Side-chain substitutions in a minibinder designed against MsrA

The target was peptide methionine sulfoxide reductase MsrA from Erysipelothrix, an enzyme that repairs oxidized methionine. The site consisted mostly of loops, with smaller contributions from helix and strand.

Target sequence: MMSNTTQKIYLAGGCFWGVEEYFRRLKGTVNTKVGYANGIRDGVSYRDVCSGTTGHTETVELVYDPTILPLNAIIDHLFRIIDPTSINRQGNDIGTQYRTGIYYTDDNDRNIIEATIATLASSIDGPLAVEVQALENFTIAEDEHQLYLNVNPGGYCHVDFSVANADELKDNYIK

Starting 63-residue binder: RERRWIKALKRLGLKREDYERALRIYERIEREYPGAVIIWEGEELTIEEARERYREYEEYLRQ

A model of the two together, with the target as the first chain:
Amino acid sequence: MMSNTTQKIYLAGGCFWGVEEYFRRLKGTVNTKVGYANGIRDGVSYRDVCSGTTGHTETVELVYDPTILPLNAIIDHLFRIIDPTSINRQGNDIGTQYRTGIYYTDDNDRNIIEATIATLASSIDGPLAVEVQALENFTIAEDEHQLYLNVNPGGYCHVDFSVANADELKDNYIK
Amino acid sequence: RERRWIKALKRLGLKREDYERALRIYERIEREYPGAVIIWEGEELTIEEARERYREYEEYLRQ
Repeated sequence: MMSNTTQKIYLAGGCFWGVEEYFRRLKGTVNTKVGYANGIRDGVSYRDVCSGTTGHTETVELVYDPTILPLNAIIDHLFRIIDPTSINRQGNDIGTQYRTGIYYTDDNDRNIIEATIATLASSIDGPLAVEVQALENFTIAEDEHQLYLNVNPGGYCHVDFSVANADELKDNYIK
Repeated sequence: RERRWIKALKRLGLKREDYERALRIYERIEREYPGAVIIWEGEELTIEEARERYREYEEYLRQ
């Protein structure tokens, strides 16, 4: 039963603090971790990534129940919280590590991702700058970055949490 | 004066394979998103400028 109810997808949408908090609040999210994806190697630190010399993105590992939160809905949610045409920045965060992407570990997910993006792109003016590729590496970030906005609610955030509808949120976030 | 980006690269302990992989990542970004620049130690660089920085780093290591 457990193996039929959880999947993983890796989401980059700027500073991972806000992206993690947004997705953590959604019905069907089982777990989140923040880290560094698709750079030169595993085992890099926050300082290494912030140099911009390693090619990593700030990325959220999302573990989800696809019967509650299907992958196409996850992609739609990501597009609500990013500028999908932005190159190497989101909000006030400028750097190669803040580029946007969707990284999969199951090749079957690529078709769903691309079809969903094609639908969303019909309402977006300009070329998209959202990477779609396999996850090559993922280093879990330092403990102080995990659940950052849950622990520090007044912390920096580029994400507007109000773009999620009440029926999409876990019960404790419904007002 | 040692340049800030040489200090950053020394800290990382980059091998040739590391920065060659970084350049391939950046080449893909530039190819897929025309007009993209690399944000590299807080500076906007082209791929060619980044390549030159890694070449200079290798020369620095030989000293």

The target loops carried Gly39 to Arg41, Gly52 to Gly55, and residues between Ile87 and Arg99. All structures and binding effects described here were predicted by computation rather than measured. Each mutant was made from the best binder so far, termed the template.

1. I29V shortened Ile29, which rested against target Arg99 from the binder's second helix. In predicted binding, the advantage went to the template. Val29 only grazed target Arg99 and Glu131, suggesting that it lacked reach, a loss apparently not offset by new contacts from binder Tyr26 and Trp40.

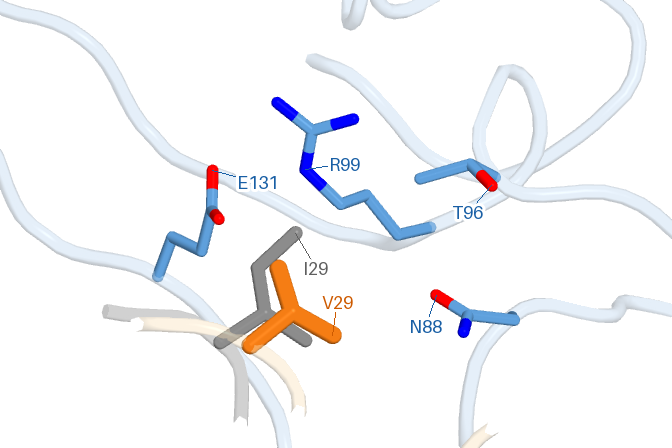
I29V near target Arg99 and Glu131, with the old side chain gray, the new one orange and target residues blue. Dashes in these pictures mark polar contacts in a single prediction; only those that persist from model to model count as bonds in the text.

2. I25L, which altered a second-helix contact with target Gly39 and Gly55, was combined with I29V. Versus the template, this mutant was predicted to bind far worse. It could not be placed reliably on the target. Since I29V alone cost less, leucine at position 25 probably added to the damage.

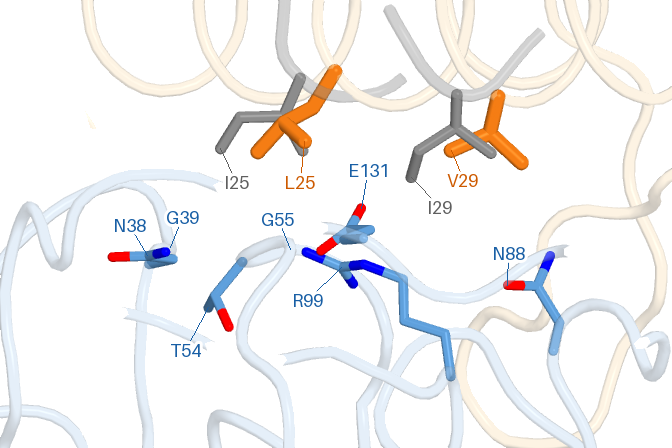
I25L and I29V near target Gly39, Gly55 and Arg99.

3. Y54V replaced the third-helix tyrosine that hydrogen-bonded to the backbone of target Thr53. With this substitution, the modelled complex seemed more loosely bound. Val54 made no lasting target contact, presumably because it had neither the length nor the hydroxyl of tyrosine.

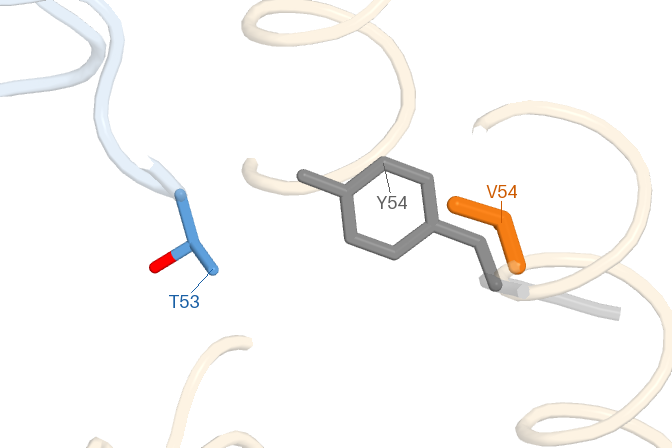
Y54V near target Thr53.

4. R11W changed a first-helix arginine that lay against the similarly charged target Arg47. The binding prediction favored the template. The mutant's position was uncertain, so contacts offered no explanation, although the bulky indole may have cost more than any relief of repulsion repaid.

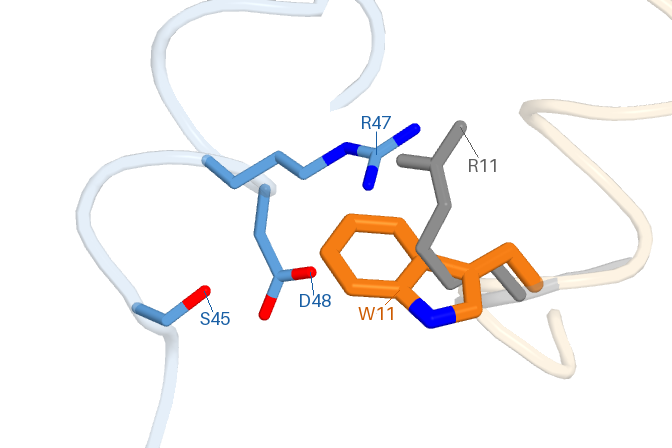
R11W near target Arg47 and Asp48.

5. D18L and I29P both fell in the second helix, where Asp18 touched target Ile40 and formed a salt bridge with target Arg41, and Ile29 met target Arg99. The pair was predicted to bind far worse than the template. No dependable binding mode emerged; loss of the salt bridge and distortion of the helix by proline were both plausible causes.

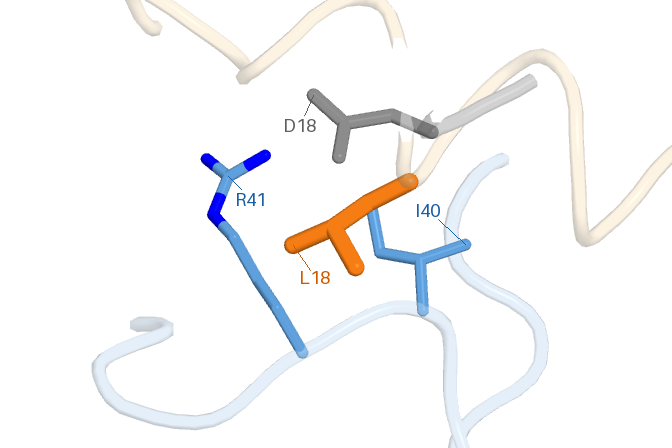
D18L near target Ile40 and Arg41, with the mutant laid onto the template's pose.

6. R11F and Y54F put phenylalanine in place of the arginine beside target Arg47 and the tyrosine bonded to target Thr53. The computed complex seemed much more loosely bound, and its geometry was unresolved. Removing the tyrosine hydroxyl may have compounded a poorly tolerated ring at position 11.

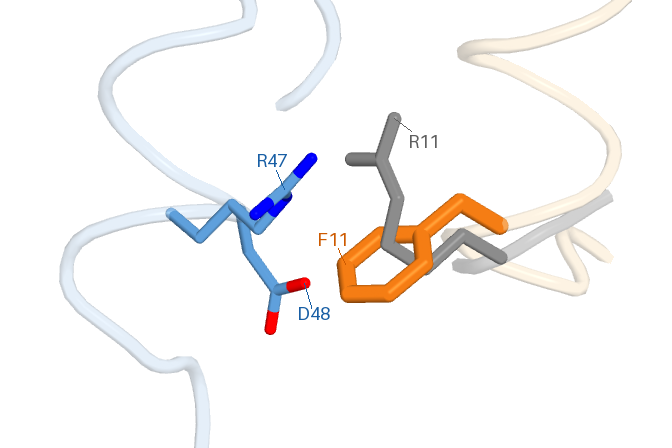
R11F near target Arg47 and Asp48.

7. L9N and Y26T changed first-helix Leu9, which leaned on target Thr53, and second-helix Tyr26, which hydrogen-bonded to the backbone of target Gly52. The template held a large advantage in predicted binding. The mutant found no convincing placement, perhaps because asparagine packed poorly or threonine fell short of the target backbone.

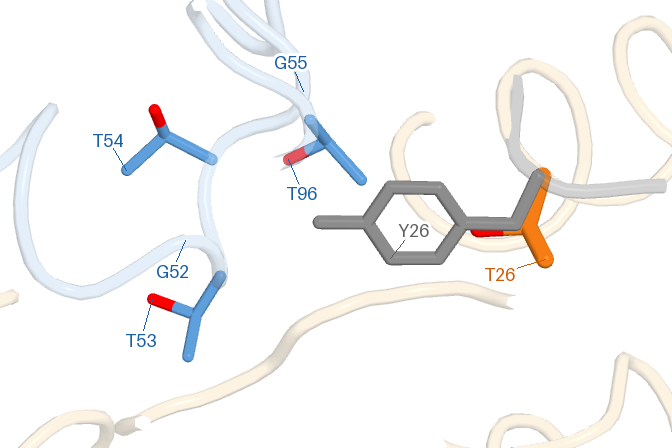
Y26T beside the target loop from Gly52 to Gly55.

8. Y26S and W40N replaced the same tyrosine and the first-strand tryptophan lying on target Thr53. Against the template, this mutant was expected to bind far worse. Its contacts could not be assigned, but exchanging two aromatic side chains for small polar ones probably left that target loop poorly covered.

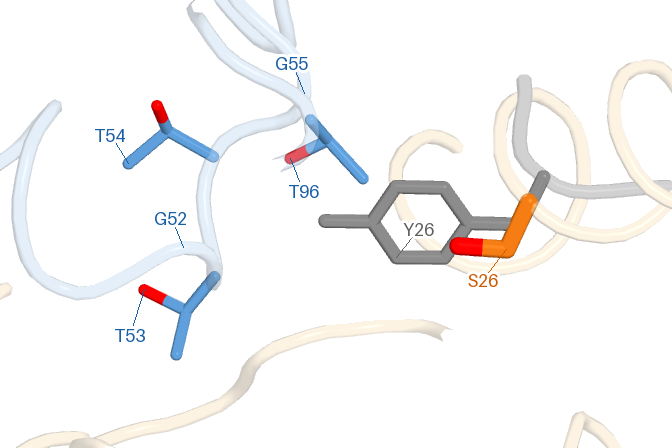
Y26S near target Gly52, Thr53 and Thr96.

9. I25F introduced a ring where Ile25 met target Gly39 and Gly55. With it, the modelled complex seemed far more loosely bound and lacked a well-defined arrangement. Glycines allow a close approach to the backbone, so there may have been too little room for phenylalanine.

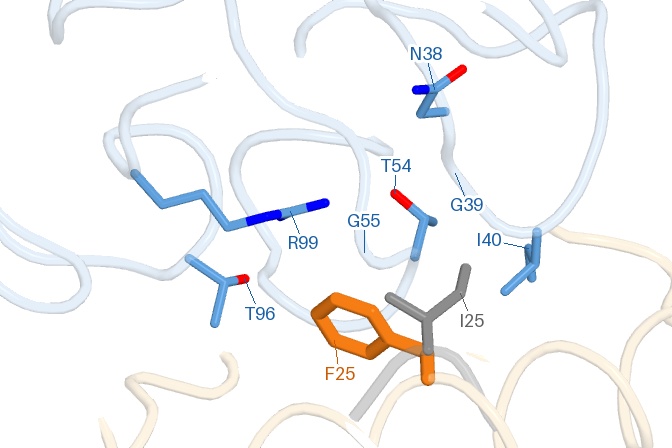
I25F near target Gly39 and Gly55.

10. R21W and R28Y replaced two second-helix arginines. Arg21 hydrogen-bonded to the backbone of target Gly39 and touched target Ile40, while Arg28 formed a salt bridge with target Glu131 close to target Arg99. Predicted binding strongly favored the template. No trustworthy pose was obtained, and either ring might have sacrificed an important polar contact.

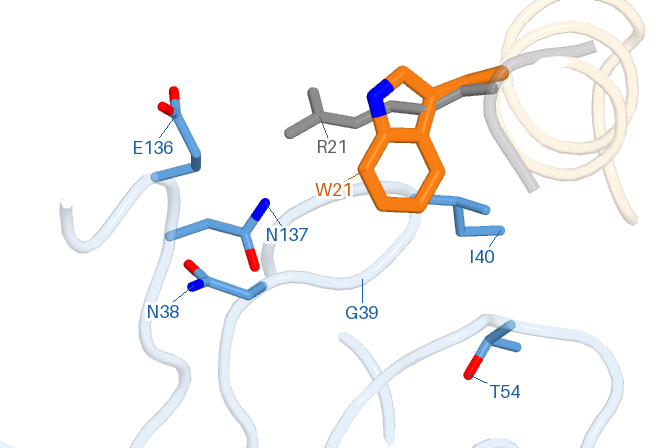
R21W near target Gly39, Ile40 and Glu136, with the mutant superposed on the template's pose.

11. R11Q neutralized the arginine resting on target Arg47. The mutant was predicted to bind about as well as the template, which was retained. Gln11 had no persistent target contact, implying that the arginine contributed little on balance and that the earlier tryptophan had brought a penalty of its own.

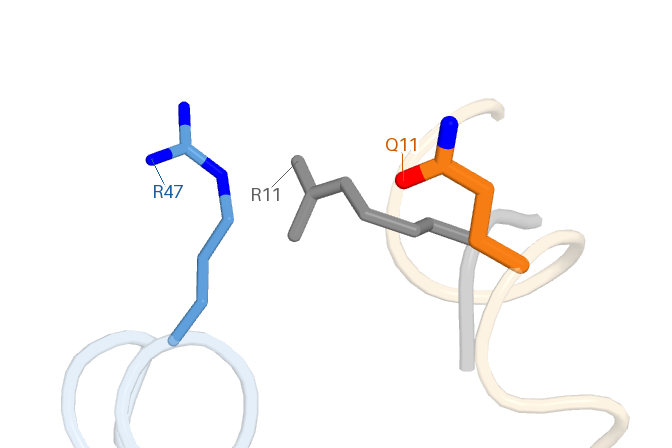
R11Q near target Arg47.

12. L14H changed a loop leucine that brushed target Ile40 and Arg41, and D18P replaced the aspartate paired with that arginine. With both, the computed complex seemed much more loosely bound. The interface was undefined, though proline would have removed the salt bridge and might have disturbed the second helix.

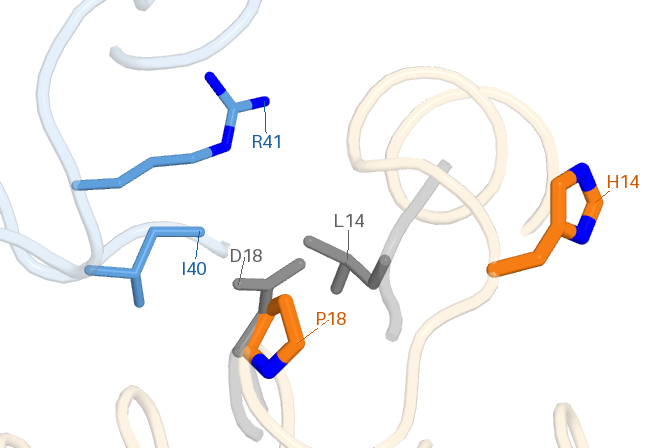
D18P and L14H near target Ile40 and Arg41.

13. R21Q and Y54D altered the side chains bonded to the backbone of target Gly39 and Thr53, respectively. The advantage in predicted binding lay heavily with the template. The mutant could not be positioned with confidence; possibly the shorter side chains no longer spanned the gaps to those loops.

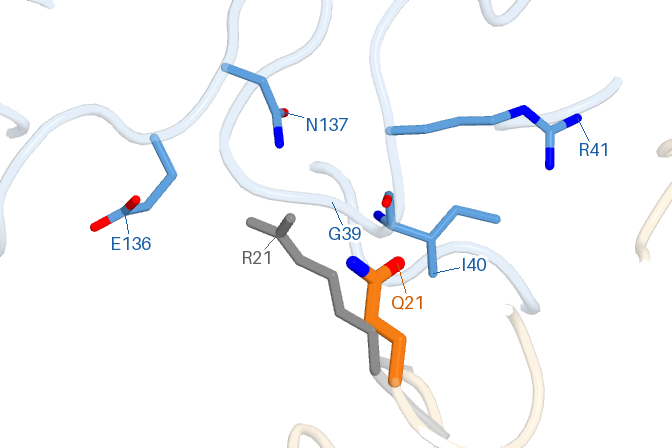
R21Q near target Gly39 and Ile40, with the mutant overlaid on the template's pose.

14. L12A trimmed first-helix Leu12, which touched target Asp48 and Thr54 and bonded through its backbone to target Arg41, while I38L changed a first-strand residue in marginal contact with target Gly52 and Thr96. The mutant was predicted to bind better than the template and replaced it. Ala12 kept the hydrogen bond and the Asp48 contact but lost Thr54, and Leu38 merely skimmed Thr96. Binder Leu14 now lay on target Ile40, and binder Trp40 gained packing and a hydrogen bond to the backbone of target Gly52. The binder may have settled closer, although neither substitution could be credited alone.

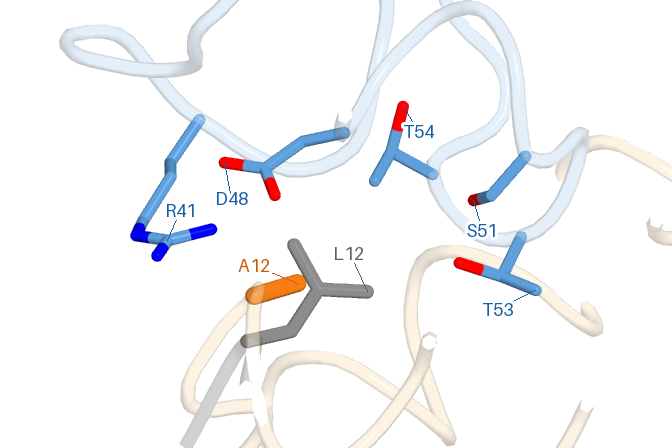
L12A near target Arg41, Asp48 and Thr54.

15. I29L exchanged the isoleucine against target Arg99 for its isomer. With this substitution, the modelled complex seemed more tightly bound, and the mutant became the template. Leu29 met the same arginine, so the contacts did not explain the gain. Branching farther from the backbone may have suited the helix better than isoleucine or valine did.

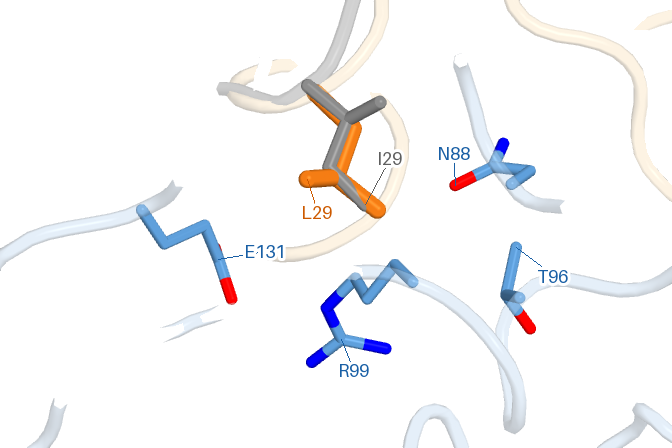
I29L near target Arg99 and Glu131.

16. A22Y enlarged a second-helix alanine that lightly touched target Ile40 and Thr53. In predicted binding, the template led by a wide margin. No reliable pose remained, probably because tyrosine could not fit between the helix and the target loops.

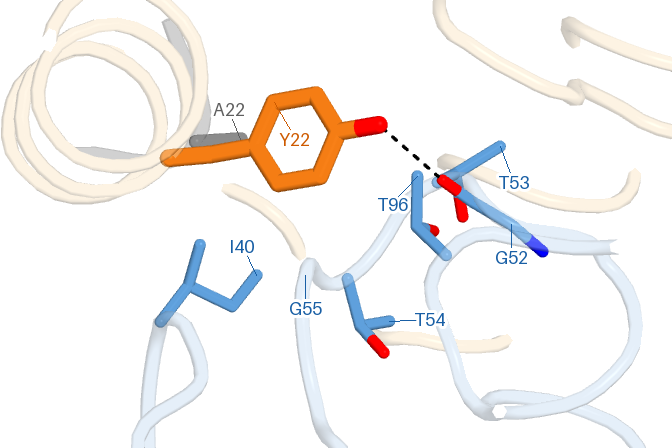
A22Y near target Ile40 and Thr53.

17. R11K changed Arg11, which still lay on target Arg47 and by now formed a salt bridge with target Asp48, and D18Q neutralized the partner of target Arg41. Versus the template, the mutant was expected to bind far worse, and its placement was uncertain. Because lysine conserved the charge and position 11 had earlier tolerated glutamine, losing Asp18 was the likelier cause, though it was never tested alone.

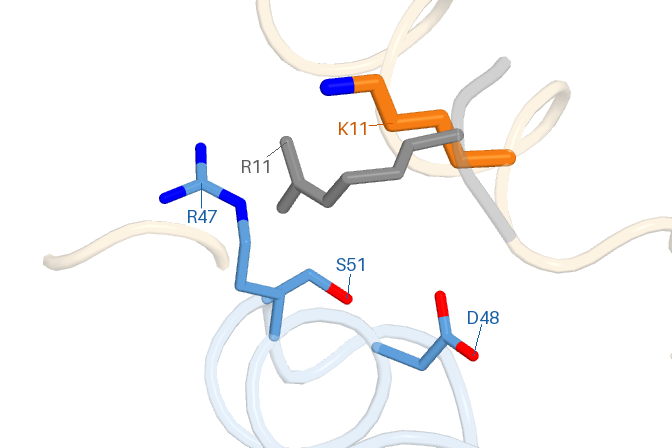
R11K near target Arg47 and Asp48.

18. Y26K replaced the tyrosine bonded to target Gly52 and now resting on target Gly55, while E41D shortened a loop residue held against target Ser51 by packing and a backbone-to-backbone hydrogen bond. The computed complex seemed far more loosely bound, with no clear geometry. Aspartate could in principle have kept the backbone bond, which pointed tentatively to the lost tyrosine.

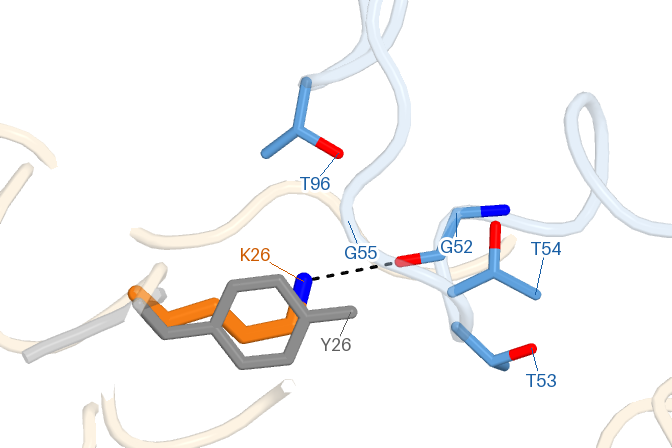
Y26K near target Gly52 and Gly55.

The best design carried L12A, I38L and I29L. It was predicted to bind far better than the starting binder, with a confidently modelled interface.

Final sequence: RERRWIKALKRAGLKREDYERALRIYERLEREYPGAVLIWEGEELTIEEARERYREYEEYLRQ

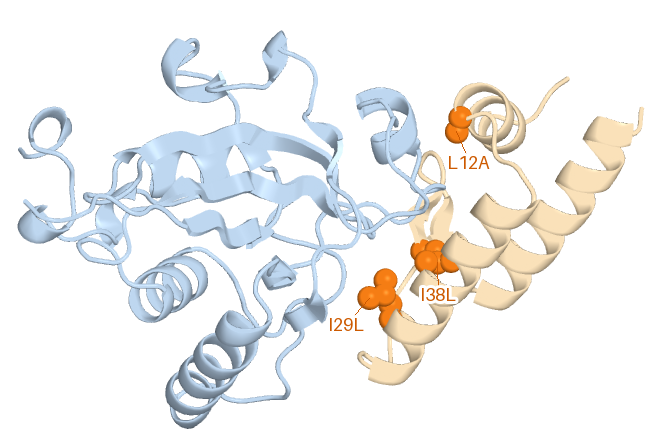
The final complex, with the target pale blue, the binder pale orange and the substituted side chains as orange spheres.

Overall, the predictions favored a binder that hydrogen-bonded to the target's loop backbone: Arg21 to Gly39 and Ile40, Tyr26 and Trp40 to Gly52, and Tyr54 to Thr53. Around these, an acid at binder position 18 paired with target Arg41, and arginines at 21 and 28 paired with target Glu136 and Glu131. Of these binder residues, only Tyr54 was tested singly.

For packing, the predictions favored alanine at binder position 22, isoleucine at 25, leucine at 29, and alanine at 12 together with leucine at 38, while position 11 accepted arginine or glutamine. They disfavored aromatic rings at 11, 22 and 25, valine at 29 or 54, and combinations that put proline in the second helix or removed the side chains bonded to the target loops.